# Redesigning a nanobody against a bacterial TfoX N-terminal domain-containing protein

The target was a bacterial TfoX N-terminal domain-containing protein.

Target sequence: MPVSESFRTYVLEQLDRAIPHVRAKDMFGGVGLYFTDIFFGIIFDDALYLKVNDFTRPHFEAYGMGPFKPYGEEGSSLQFYRVPEEILENPEALRDWAREALAVALEKKAMRIAAEKKRRRRTGR

Starting nanobody, numbered sequentially rather than by an antibody scheme: QLQLVESGGGLVQAGGSMRLSCAASRNIEAFTMGWHRQAPGKQRELVAKIFVLIADYADSVKGRFTISRDNTKNTVYLQMNSLKVEDTAVYYCAAEYIIQRQQYWGQGTQVTVSS

Predicted structure:
């Protein structure tokens, strides 16, 4: 579903109050959210989703939030979870959750780089 | 797991400049890195912190100090300009891993500003 312009603007205003210089990039069906080159969030179906890992997912679930489902249940992404409106509306809370998502994204980048480096050493590069 | 080693401290005249370095034993990209200081008889206070490219400063140092990082060297810097006698303290490098809320500290480096 297309993201409404009013919701897109609202989320970007809230994020700017929490983390300056968030960039939005239109994607198929939604909006990708970046700080520098770090992809950490999605706007889709007029909801905000943030990147998670096994350590951070529980507090999203404690609010009753679920994963990003671009293709319904079959297509769920466990890497992005919905942000409750209570958090979205509170810039200080949103700052904590968004910075957490940035840290998760950086951790996953570091893991991919380390895995590629190990594979290259085993194959002789 | 994460070791932090400060360097660059010493004696400097008021109005002078000094650059502190903090070398980390591993990748620090996902950490909030910071500098704290403790003057004699005072509590340790935050001086500056940086997460990715987002820097925050104590009011007493804004415009004079700059925190930066070089992820290729796993190193964080504190550039201190227009130094005052009041900046005399032991400066500590700190790292916080926000996901697990775990903190790491260096041993500190003395900065002495003489009038």
């Amino acid at each position: 579903m297309p993201v409404s312009e009013s919701f897109r603007t609202y989320v970007l205003e809230q994020l700017d109050r929490a983390i300056p210089h968030v960039r939005a990039k239109d994607m198929f069906g939604g909006v990708g959210l970046y700080f520098t080159d770090i992809f950490f969030g999605i706007i889709f179906d007029d909801a905000l989703y943030l990147k998670v890992n096994d350590f951070t997912r529980p507090h999203f679930e404690a609010y009753g939030m679920g994963p990003f489902k671009p293709y319904g249940e079959e297509g769920s992404s466990l890497q992005f979870y919905r942000v409750p409106e209570e958090i979205l509306e509170n810039p200080e809370a949103l700052r904590d959750w968004a910075r957490e998502a940035l840290a998760v994204a950086l951790e996953k980048k570091a893991m991919r780089i380390a895995a590629e480096k190990k594979r290259r050493r085993r194959t002789g590069r | 797991q994460l070791q932090l080693v400060e360097s660059g401290g010493g004696l400097v005249q008021a109005g002078g400049s000094m650059r502190l370095s903090c070398a980390a034993s591993r990748n620090i990209e996902a950490f909030t890195m910071g500098w704290h200081r403790q003057a004699p008889g005072k509590q340790r206070e935050l001086v500056a912190k940086i997460f990715v490219l987002i820097a925050d400063y104590a009011d007493s140092v804004k415009g004079r100090f700059t925190i930066s990082r070089d992820n290729t060297k796993n190193t964080v810097y504190l550039q201190m300009n227009s130094l005052k006698v009041e900046d005399t303290a032991v400066y500590y490098c700190a790292a916080e891993y926000i996901i697990q809320r775990q903190q790491y500290w260096g041993q500190g480096t003395q900065v002495t500003v003489s009038s």

Every structure and outcome described here was predicted by computation, and none was measured.

## Round 1: Y97K, I99V and Q100I

The predicted effect of Y97K, I99V and Q100I on affinity was detrimental. In the binder's CDR3 loop, these swaps traded an aromatic ring for a positive charge, shortened a hydrophobic side chain and replaced a polar amide. Neither the variant nor the starting nanobody could be placed reliably on the target, so no contact explained the loss. The starting sequence remained the template, the design on which further swaps were made.

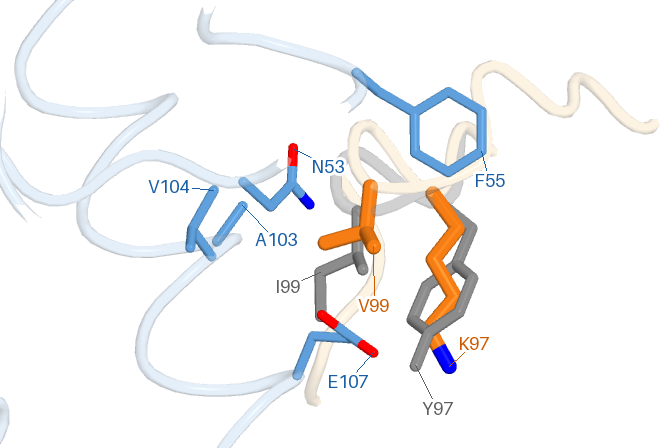
I99V and Y97K near target Phe55, Val104 and Glu107, with the old binder overlaid on the new pose (old side chains gray, new ones orange, target residues blue). Each close-up shows one of several predicted models, with close polar atoms joined by dashes; the discussion ignores those that don't recur across predictions.

## Round 2: F51Y and L53F

Introduced into CDR2, F51Y and L53F were a setback for predicted binding. The first added a hydroxyl to a ring, and the second put a ring in place of a branched chain. With the binding mode still uncertain, neither could be singled out, and both were dropped.

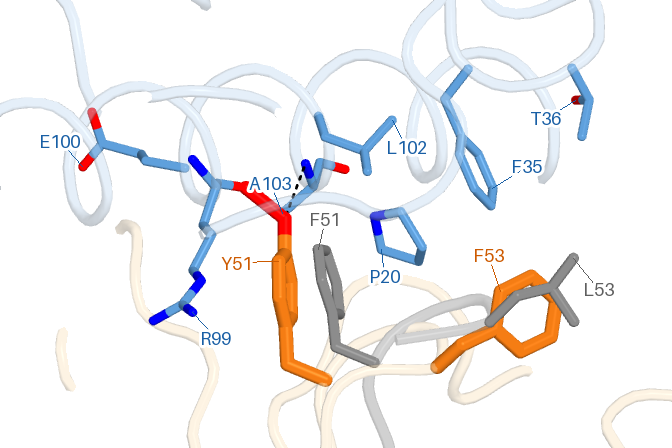
F51Y and L53F beside target Phe35, Thr36, Arg99 and Leu102.

## Round 3: I54L

There was reason to expect that I54L made binding neither stronger nor weaker. This CDR2 swap moved a branch point while preserving size and hydrophobicity, which may be why it mattered little. No dependable pose emerged, and the template kept Ile54.

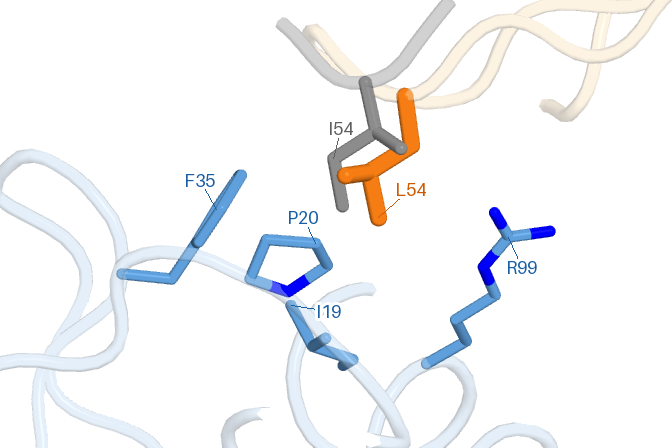
I54L with target Ile19, Pro20 and Phe35.

## Round 4: A30M

The A30M variant, modelled with the target, was seemingly a weaker binder. A methyl group in CDR1 became a long, flexible side chain, but the complex was too uncertain to show why this hurt. The template retained Ala30.

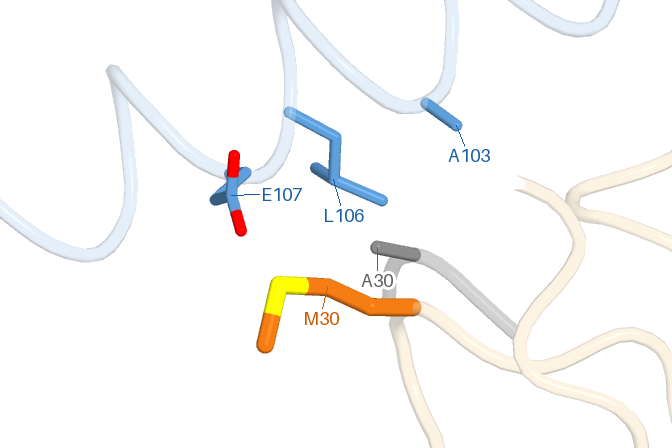
A30M near target Ala103, Leu106 and Glu107.

## Round 5: A30L and I54L

From A30L and I54L together, no effect on affinity was expected. Again there was no trustworthy pose. Since I54L alone had been neutral, leucine appeared tolerable at binder position 30, and size alone probably did not explain the methionine result. Neither swap was kept.

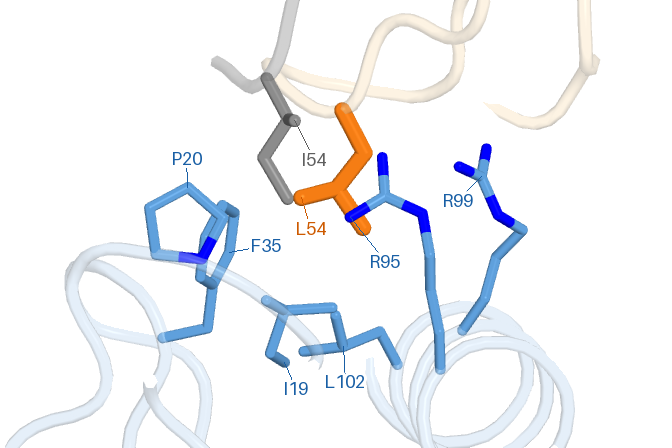
I54L among target Ile19, Pro20, Phe35 and Leu102.

## Round 6: Y97N and I99D

In CDR3, Y97N and I99D set predicted binding back. Two largely hydrophobic side chains became small polar ones, one of them charged. Such groups are costly to bury without partners, although no reliable structure supported that explanation. The template stood.

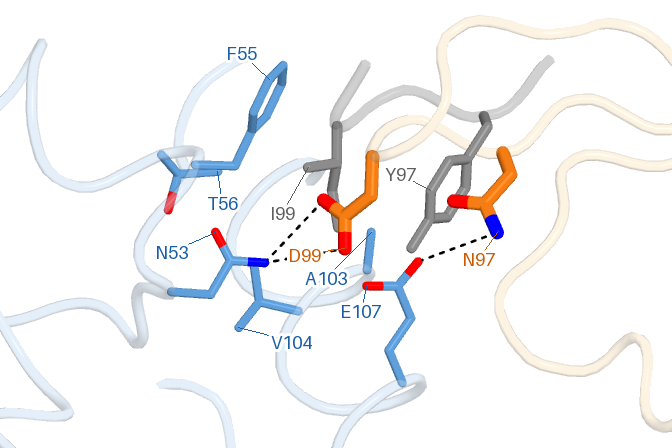
I99D and Y97N near target Asn53, Phe55, Val104 and Glu107.

## Round 7: F51P, V52I and Y97F

Together, F51P, V52I and Y97F were expected to weaken binding. Proline removed a ring and constrained the CDR2 backbone, while the milder swaps added a carbon next door and removed a hydroxyl from CDR3. The pose remained unresolved, their effects could not be separated, and all were discarded.

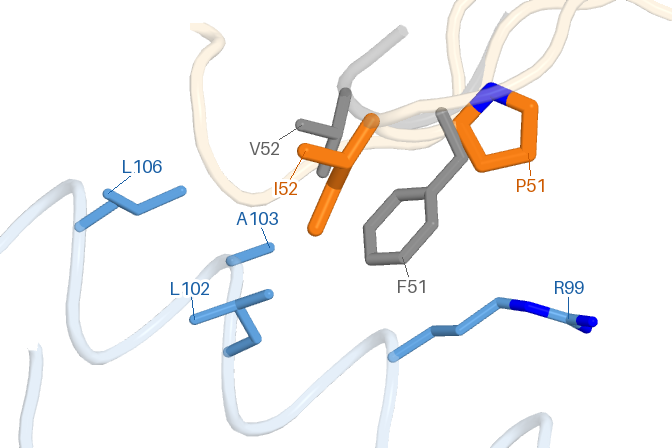
V52I and F51P by target Arg99, Leu102 and Leu106, with the old binder overlaid on the new pose.

## Round 8: A30L and F51V

The variant carrying A30L and F51V seemed a weaker binder when modelled, and was set aside. Leucine had appeared tolerable at binder position 30, so loss of the Phe51 ring was the likelier cause, though no contacts could be assigned.

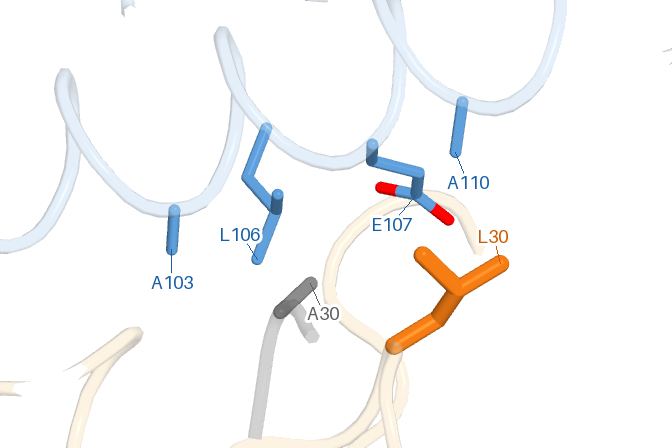
A30L beside target Ala103, Leu106, Glu107 and Ala110.

## Round 9: F51W and Y97P

The computed effect of F51W and Y97P on affinity was unfavorable. Tryptophan enlarged the CDR2 ring, and proline restricted the CDR3 backbone. Without a credible pose the cause stayed open, and the starting sequence remained the template.

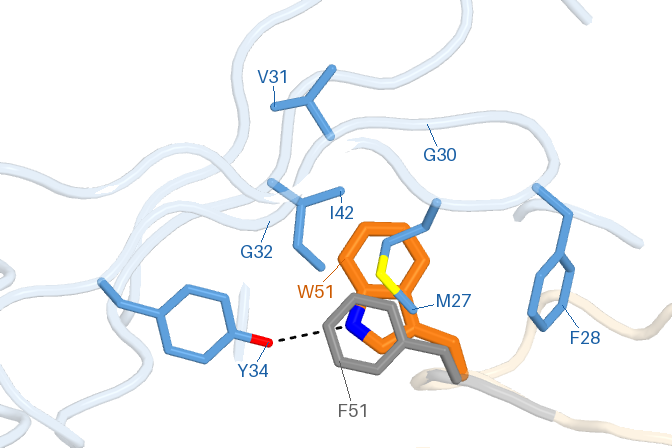
F51W near target Met27, Phe28, Tyr34 and Ile42, with the old binder overlaid on the new pose.

## Round 10: T32D and V52I

Introduced together, T32D and V52I were an improvement for predicted binding. Unlike the template, this variant adopted a well-defined pose. Asp32 in CDR1 formed a salt bridge with Arg99 on a target helix. Ile52 in CDR2 nestled against a hydrophobic patch formed by target strand residues Phe35 and Ile38 and helix residues Leu102 and Leu106.

A carboxylate complements arginine as neutral threonine cannot, and isoleucine offers more nonpolar surface than valine. Either could have helped, since neither was tested alone. The variant became the template.

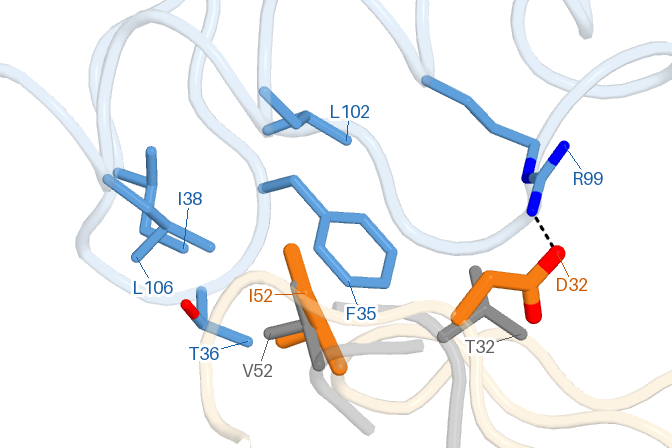
V52I and T32D with target Phe35, Ile38, Arg99, Leu102 and Leu106.

## Round 11: I54L and Q100R

There was reason to expect that I54L with Q100R strengthened binding. Binder Leu54 lay against target Ile19 and Phe35, as isoleucine had, and Arg100 in CDR3 rested on target Phe55, as glutamine had. These unchanged partners did not explain the gain. Arginine can stack favorably on an aromatic ring, but it could not take sole credit, because I54L had been neutral only in an earlier template. Both swaps were carried forward.

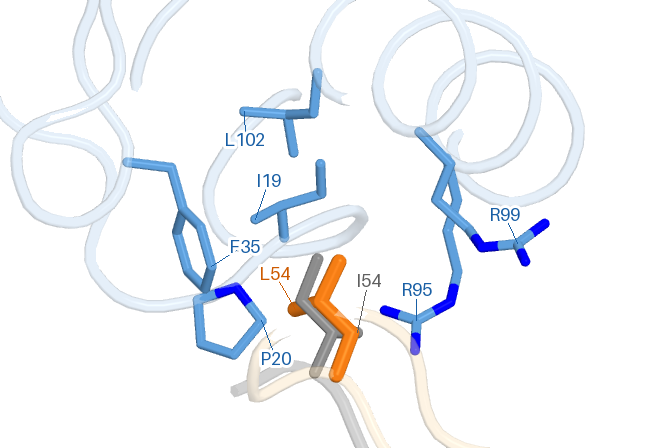
I54L alongside target Ile19, Pro20, Phe35 and Arg95.

## Round 12: F51E

The F51E variant, modelled in complex, was seemingly a weaker binder. Binder Phe51 had covered target Arg99, Leu102, Ala103 and Leu106. Glutamate still touched Arg99 and formed a salt bridge with target Arg95, but gave up the remaining packing.

The pose also shifted. Binder Leu54 left target Ile19 and Phe35, and binder Arg101 replaced Lys49 as a positive charge close to target Arg99. The new salt bridge apparently could not repay the lost hydrophobic contact, and the template kept Phe51.

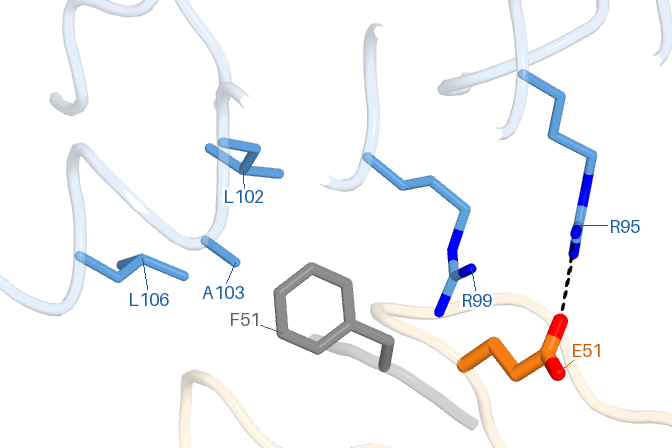
F51E with target Arg95, Arg99, Leu102, Ala103 and Leu106.

## Round 13: F31L

The predicted effect of F31L on affinity was beneficial. Neither side chain at this CDR1 position made lasting contact with the target, but binder Ile99 gained a contact with target Thr56. The benefit was probably indirect, perhaps because the smaller residue let neighboring loops settle differently. Leu31 joined the template.

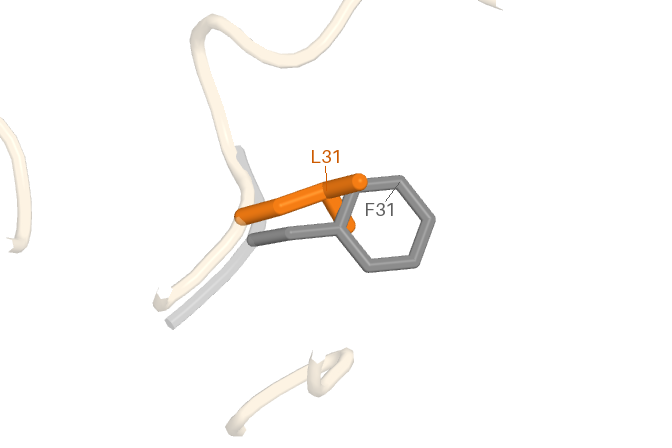
F31L, with no target residue close enough to be drawn.

## Round 14: I98Y

Introduced into CDR3, I98Y was a large setback for predicted binding. Binder Ile98 had touched target Ala103, and tyrosine kept that contact while also reaching target Glu100. The contacts alone did not explain so steep a loss, although a long, rigid ring may have fitted poorly against the helix. Ile98 stayed.

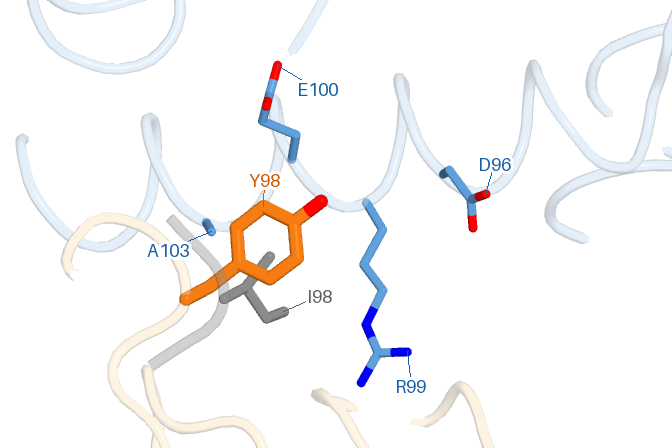
I98Y near target Asp96, Arg99, Glu100 and Ala103.

## Round 15: L53I, Y97D and Q102K

Combined, L53I, Y97D and Q102K were expected to make binding much stronger. In CDR2, Ile53 met target Phe35 and Thr36, just as leucine had. In CDR3, position 102 made no lasting contact before or after. Binder Tyr97 had made none either, whereas Asp97 lay near target Glu107, a normally unfavorable pairing of like charges.

Elsewhere, binder Ala30 gained contact with target Ala103, and binder Ile98 with target Arg99, while binder Leu54 moved from target Ile19 to Pro20. Binder Phe51 lost target Leu106, and binder Lys49 no longer lay near the similarly charged Arg99. Repacking and reduced repulsion there may have produced the gain, but no single swap could be credited. All three entered the template.

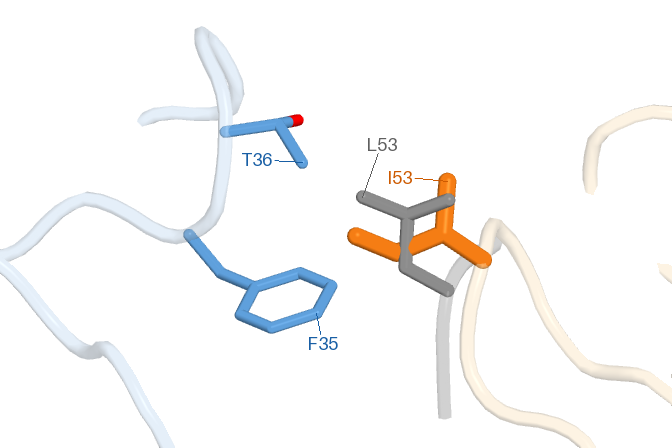
L53I beside target Phe35 and Thr36.

## Round 16: I99Y

The modelled I99Y variant was seemingly a weaker binder. Ile99 in CDR3 had fitted against target Phe55, Ala103, Val104 and Glu107. Tyrosine kept these partners, reached target Asn53, Thr56 and Glu100, and formed hydrogen bonds to Asn53 and Glu107. Binder Ala30 gained target Glu107, while binder Ile98 exchanged target Glu100 for Ala103.

The broader contact did not account for the decline. Crowding, or the cost of stripping water from polar groups, may have outweighed it. The template kept Ile99.

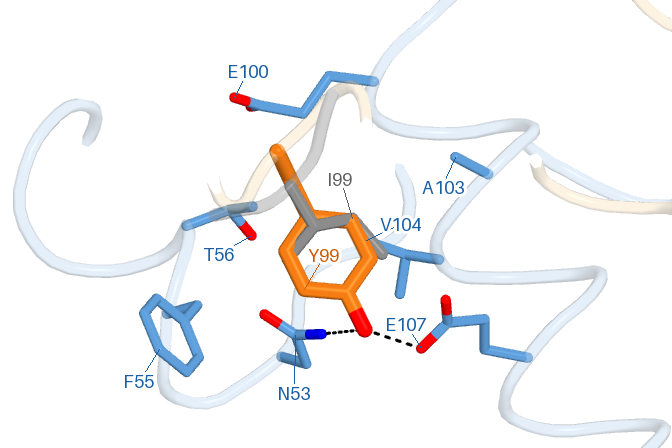
I99Y among target Asn53, Phe55, Thr56, Val104 and Glu107.

## The resulting design and the target's preferences

The best design came from round 15 and carried F31L, T32D, V52I, L53I, I54L, Y97D, Q100R and Q102K. It was predicted to bind far better than the starting nanobody, through a confidently modelled interface.

Final sequence: QLQLVESGGGLVQAGGSMRLSCAASRNIEALDMGWHRQAPGKQRELVAKIFIILADYADSVKGRFTISRDNTKNTVYLQMNSLKVEDTAVYYCAAEDIIRRKQYWGQGTQVTVSS

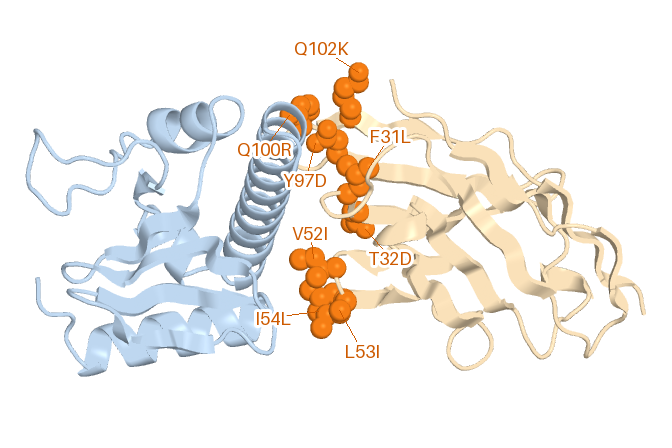
The whole final complex, with the target pale blue, the binder pale orange and side chains that differ from the start as orange spheres.

The predictions favored a hydrophobic CDR2. Binder Phe51 lay over target Arg99, Leu102 and Ala103, and binder Ile52 spanned target Phe35, Ile38, Leu102 and Leu106. The binder's aliphatic Ile53 and Leu54 also gathered around Phe35. In CDR3, isoleucine was preferred at position 98, against target Arg99 and Glu100, and at position 99, between target Phe55 and the helix.

Complementary charges accompanied this packing. The binder's acidic Glu29, Asp32 and Asp56 paired with target Lys109, Arg99 and Arg95, respectively. In the final model, binder Arg100 both leaned on target Phe55 and bridged to target Glu107. Away from direct contact, leucine was preferred to phenylalanine at binder position 31.

The predictions argued against replacing binder Phe51, since every variant lacking it fared worse, although only glutamate was tested alone. They also disfavored methionine at position 30 in the starting nanobody, and tyrosine at position 99 or especially 98, even though the larger ring touched more of the target.